Student: The target is an archaeal protein containing an AsnC/Lrp transcription regulator ligand-binding domain.

Its sequence is: MLLQNIFLGRFMVHGYVLITASLGKALEVAEKVSKVKGVKKACAVTGKFDVIAPFEVENLSEVAEVVVKGIHCIEGVCGTQTSICVHCEEH

The starting minibinder, 64 residues long, is: PISVEEFVRRIKNMKSEEEIKEFARNYLKEIFGVYAKDIKVEVEPIPDDEKGSVTLLITVTMRK

Predicted structure:
Amino acid sequence: MLLQNIFLGRFMVHGYVLITASLGKALEVAEKVSKVKGVKKACAVTGKFDVIAPFEVENLSEVAEVVVKGIHCIEGVCGTQTSICVHCEEH
Amino acid sequence: PISVEEFVRRIKNMKSEEEIKEFARNYLKEIFGVYAKDIKVEVEPIPDDEKGSVTLLITVTMRK
């Protein structure tokens, strides 16, 4: 890999985890989610979901590790919806 | 499970939206299924005819 990260975006998998949390737990969940490896940050939000967490990892199997091993194990997490963006060019 | 590079390569060689949806759905279920049993996967292909590309919006839903 080049020292200057010229290829920074070539193989990164990215997206957002949208998290529902137990009533009154959104800030606590957001704090714990922000510490999960691969999670860029975690914000407590209003609306249909309680926490939104952007992530970047190197492959799709790491997405499952972030979500299942990192986030779902946190007390107060009720569910997740993970949005993953994959760009595929023809030839 | 195959690498993300191989996943993208296979998608690029597919010609129908239904084939892409089924392949991507099964791939994500296999990956998440190692860790969890109650998952839902939805795939929305978004073609860009000018670039000759497609973007997959993949949604994986899990509940405790």

Where does the binder sit?

Tutor: Its second strand pairs with the target strand running from C78 to C88, through backbone hydrogen bonds. Its first helix reaches target L60 and the stretch from C88 to E90, while its second lies against the target helix bearing L60, A64 and V68. All the structures here, and every gain, loss or lack of change, are computed estimates rather than measurements.

Student: How does a design with S53H, L56Y and M62T in the binder's second strand fare?

Tutor: It scores below the start, which remains the parent sequence, meaning the best so far and the basis for the next design. M62 lies against target V68 and H72, and threonine trades that packing for hydrogen bonds to target H72 and T80. H53 gains contact with target H87 through E89, and Y56 with target C88. Losing methionine's nonpolar reach may outweigh these gains, but no single substitution can be blamed.

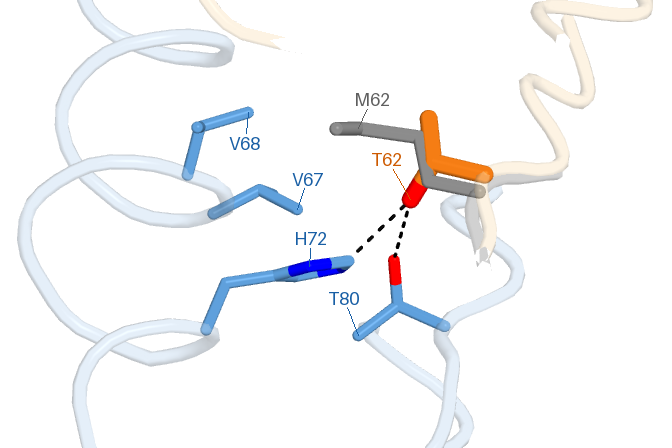
M62T beside target V67, V68, H72 and T80, with the old side chain gray, the new one orange and target residues blue. These views use one predicted model apiece and draw its polar contacts as dashes; the discussion ignores those that don't recur across predictions.

Student: What about S53T, V60H and K64W?

Tutor: Together they are predicted to be strongly deleterious. In the parent sequence, S53 only grazes the target, V60 pairs with the backbone of target T82, and the terminal K64 hydrogen-bonds to the backbone of target H72 and I74. The variant cannot be placed reliably on the target, so its contacts are unknown. The bulky new rings may be hard to accommodate.

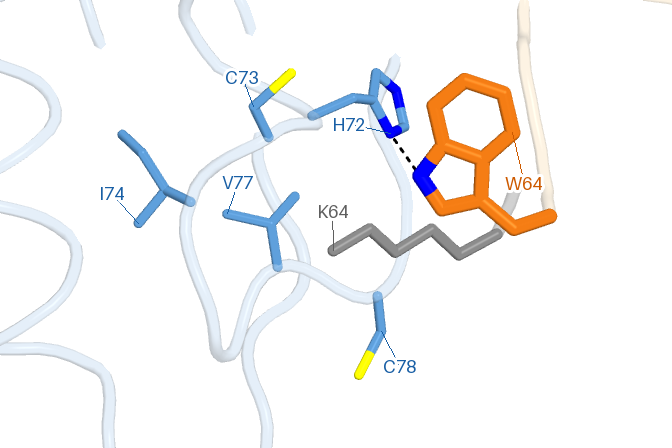
K64W with target H72, C73, I74, V77 and C78.

Student: And K12R, in the first helix?

Tutor: That substitution is predicted to be beneficial, and it enters the parent sequence. Lysine already rests against target C88, E89 and E90. Arginine keeps those contacts, adding a hydrogen bond to the C88 backbone and a salt bridge with E90. Its broad, positively charged guanidinium group probably suits this acidic stretch because it can engage backbone and side chain at once.

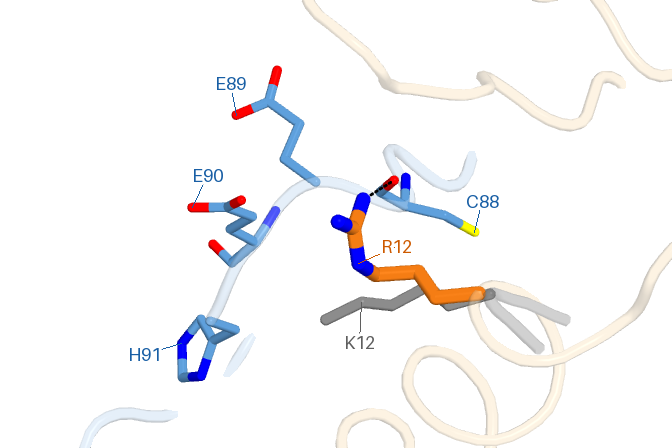
K12R with target C88, E89, E90 and H91.

Student: What does I58V do in the second strand?

Tutor: It scores far below the parent sequence. Both residues pair with the backbone of target I84 and pack against that residue. Elsewhere, binder P1 loses contact with target S61, and binder V4 loses a backbone hydrogen bond to target N59. Valine is one carbon smaller and may leave a gap, though the contacts do not fully explain so large a drop.

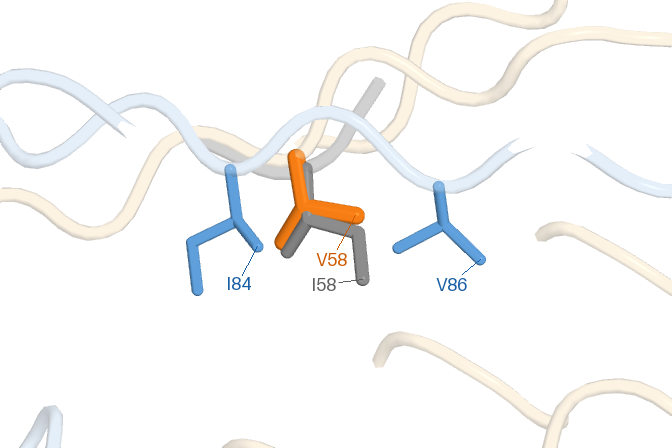
I58V with target I84 and V86.

Student: How about L28K, in the second helix?

Tutor: The prediction is strongly deleterious. L28 only brushes target I84, yet with lysine there is no dependable model of the complex. The leucine may occupy a sheltered, nonpolar space, where burying a charge would disturb the binder's fold or the interface.

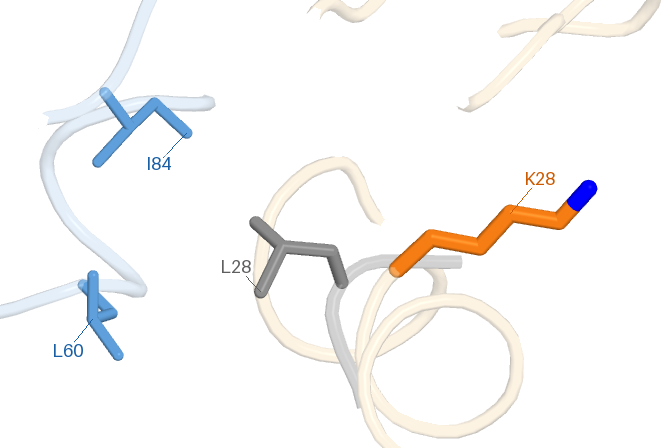
L28K with target L60 and I84.

Student: What happens with F32I, further along that helix?

Tutor: This design also scores far below the parent sequence. The phenylalanine ring spans V63, A64 and V67 on the target helix, whereas isoleucine reaches only A64. Being hydrophobic is apparently not enough here, and a shorter, branched side chain seems unable to cover the patch.

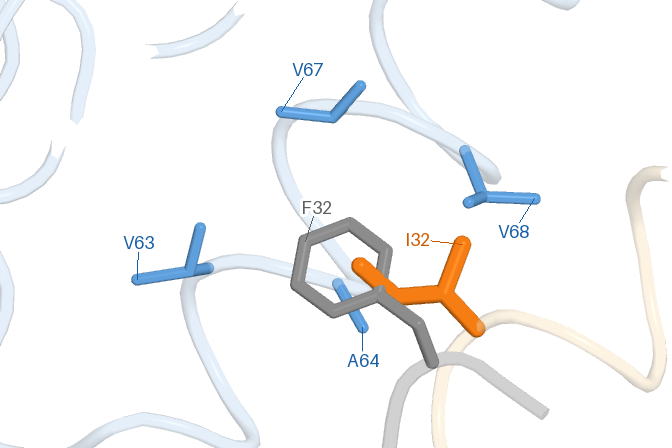
F32I with target V63, A64, V67 and V68.

Student: And V4D, near the start of the first helix?

Tutor: It scores above the parent sequence and is carried forward. Valine touches target F11 and V13, with a backbone hydrogen bond to N59. Aspartate sits against target F11, N59 and L60 and hydrogen-bonds to the L60 backbone. Since L60 begins a helix, the carboxylate plausibly caps it, accepting a hydrogen bond from an otherwise unpaired backbone NH.

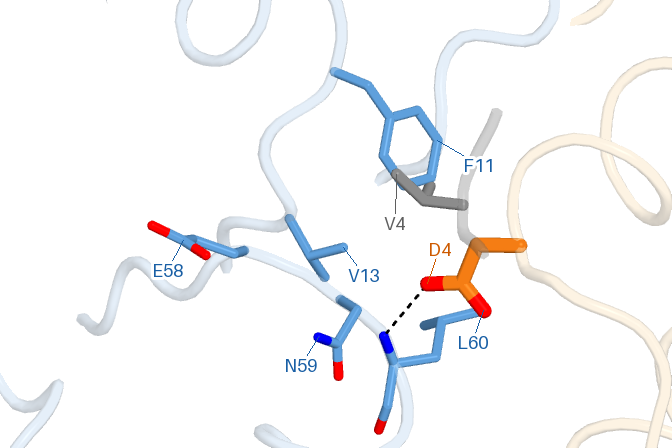
V4D with target F11, V13, E58, N59 and L60.

Student: What comes of combining V8A, L28I and T61S?

Tutor: The combination is predicted to be beneficial, so all three join the parent sequence. In the first helix, A8 retains valine's contact with target C88. I28 settles against target L60, where leucine only skimmed target I84. Binder S61, like the threonine before it, hardly meets target T80 and Q81. Binder R12 also gains a hydrogen bond to the backbone of target E89. The helices may sit more snugly, but the credit belongs to the set.

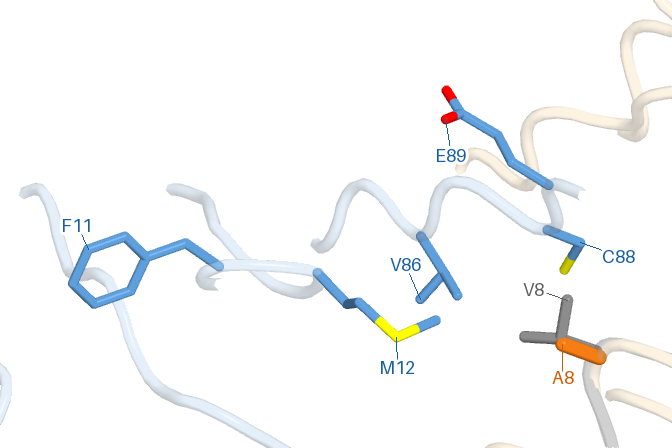
V8A with target F11, M12, V86, C88 and E89.

Student: How does T55M fare in the second strand?

Tutor: It scores below the parent sequence. Threonine hydrogen-bonds to target H87, while methionine lies against C85 and H87 without that bond. Binder F32 and Y35 also lose some contact with the target helix. The cost could come from the missing hydrogen bond, from those distant shifts, or from giving up a beta-branched residue, a shape that favors strands.

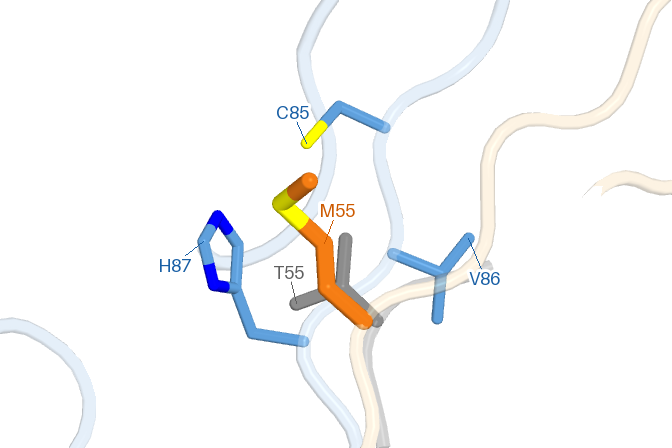
T55M with target C85, V86 and H87.

Student: And R9T, in the first helix?

Tutor: That is predicted to be neutral, and the parent sequence keeps R9. Neither arginine nor threonine makes lasting contact with the target, which probably explains why the change in size and charge matters so little.

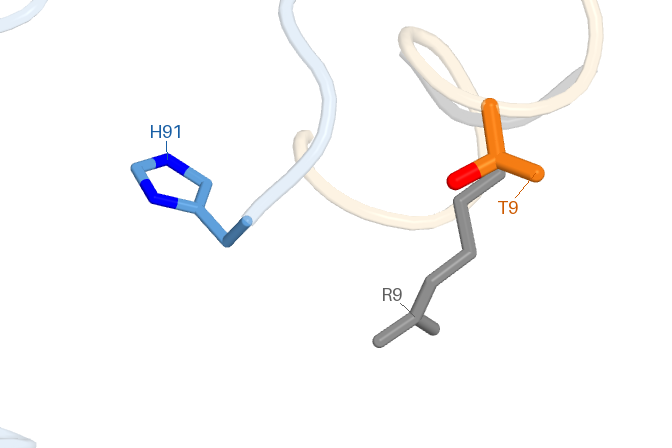
R9T with target H91.

Student: What about A8M, Y35F and L56S together?

Tutor: They score far below the parent sequence. L56 pairs with the backbone of target V86 and touches C88, but serine keeps only a faint contact with V86. M8 meets target F11 and V86 instead of C88, and binder I11 and R12 lose their packing against C88 too. In the second helix, F35 preserves tyrosine's contacts with target A64, E65, V68 and K69. This suggests trouble around C88 more than a missing tyrosine hydroxyl, although the effects are not separated.

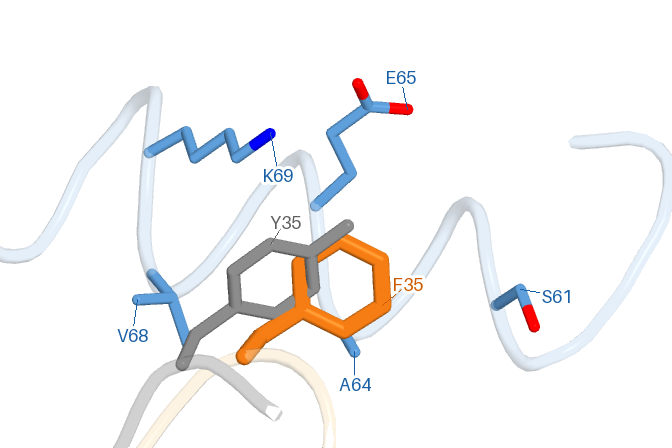
Y35F with target S61, A64, E65, V68 and K69.

Student: What is the result of V60I?

Tutor: It scores about level with the parent sequence and is not kept. Either residue pairs with target T82 through the backbone. Both are nonpolar and suit a strand, and the extra carbon appears to find nothing useful to touch.

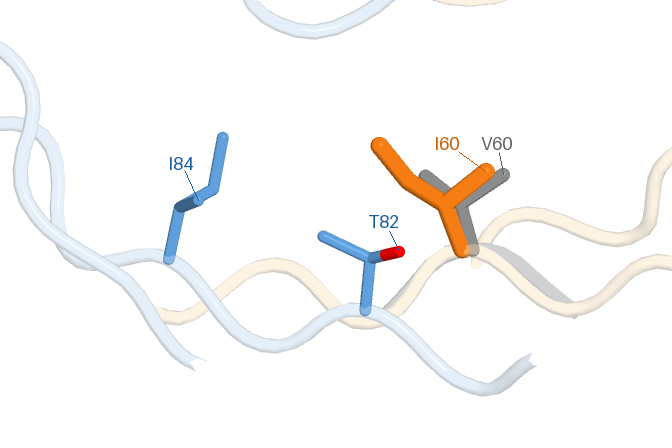
V60I with target T82 and I84.

Student: And I11F, in the binder's first helix?

Tutor: This substitution is predicted to be strongly deleterious. The ring touches target C88, as isoleucine does, but binder A8 and R12 lose their packing there, and R12 loses its hydrogen bond to the backbone of target E89. The larger side chain probably holds its neighbors away from the target.

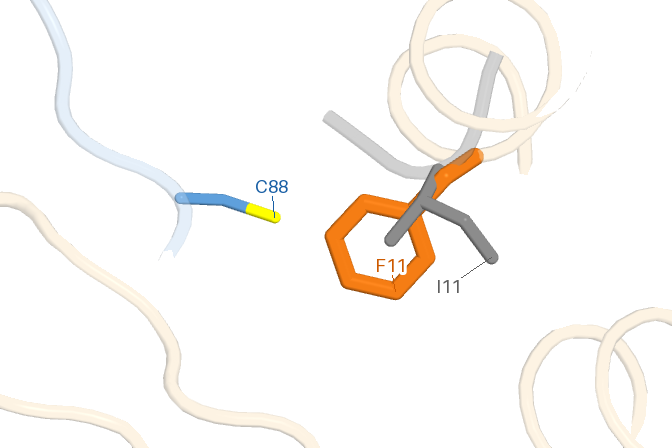
Binder I11F with target C88.

Student: How does K64L do, at the binder's tail?

Tutor: The predicted effect is neutral, so lysine stays. Leucine gives up hydrogen bonds to the backbone of target H72, I74 and V77, but packs against H72, V77 and C78 and keeps the backbone pairing with C78. Nonpolar contact may compensate, or those hydrogen bonds may be worth little in competition with water.

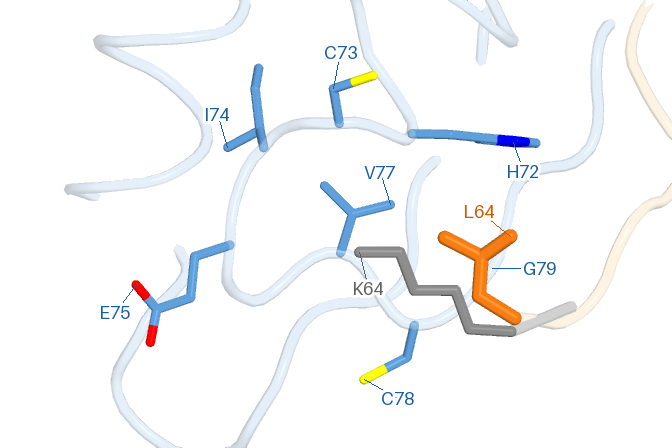
K64L with target H72, I74, V77, C78 and their neighbors.

Student: What about F32Q?

Tutor: It scores below the parent sequence. The ring by now touches target V63, A64, V67, V68 and I84, while glutamine retains only A64. Isoleucine shrinks the footprint in the same way, so lost coverage of this hydrophobic patch is a likely cause in both designs.

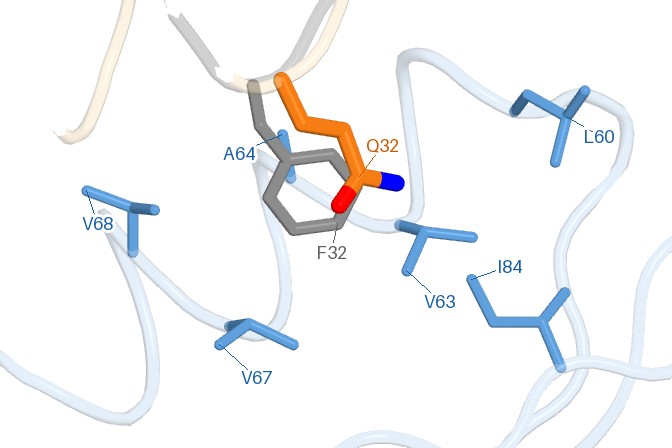
F32Q with target L60, V63, A64, V67, V68 and I84.

Student: And R9E, T55I and S61T?

Tutor: That design is predicted to be neutral, and none of its substitutions is retained. Binder position 9 still has no stable partner, and position 61 remains at the fringe of target T80 and Q81. I55 touches target H87 without threonine's hydrogen bond. Unless the other substitutions mask a loss, that bond seems dispensable, and beta branching may better explain why isoleucine is tolerated where methionine is not.

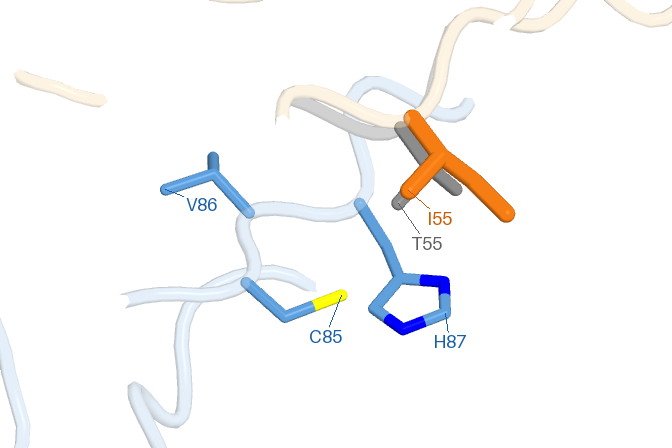
T55I with target C85, V86 and H87.

Student: Which design comes out best overall?

Tutor: The one carrying V4D, V8A, K12R, L28I and T61S. It scores far above the start, and its interface is predicted with confidence.

Its sequence is: PISDEEFARRIRNMKSEEEIKEFARNYIKEIFGVYAKDIKVEVEPIPDDEKGSVTLLITVSMRK

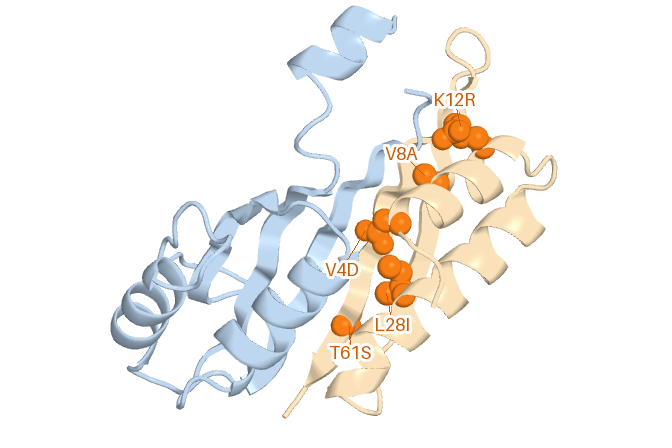
The whole final complex, with the target pale blue, the binder pale orange and side chains that differ from the start as orange spheres.

Student: So what does this target want from a binder?

Tutor: The predictions favor a paired strand backed by closely fitted helices. Binder V54, L56, I58, V60, M62 and K64 supply the backbone hydrogen bonds, but side chains matter too. Position 58 prefers isoleucine to valine, and position 55 seems to suit a beta-branched residue. Nonpolar L56 and M62 look worth keeping, though that evidence comes from combined substitutions.

Against the target helix, the favored residues are a broad aromatic ring at binder position 32, a nonpolar side chain such as isoleucine at 28, and an aspartate at 4 to meet the backbone of target L60. Binder F7, Y27, I31 and Y35 complete that face. Around target C88 to E90, the predictions favor arginine at 12 beside modestly sized neighbors, A8 and I11.

Binder positions 9 and 61 appear tolerant, 60 accepts isoleucine, and 64 accepts leucine. The changes to avoid, as modelled, are lysine at 28, losing the ring at 32, trimming I58, and crowding target C88 with a bulky side chain.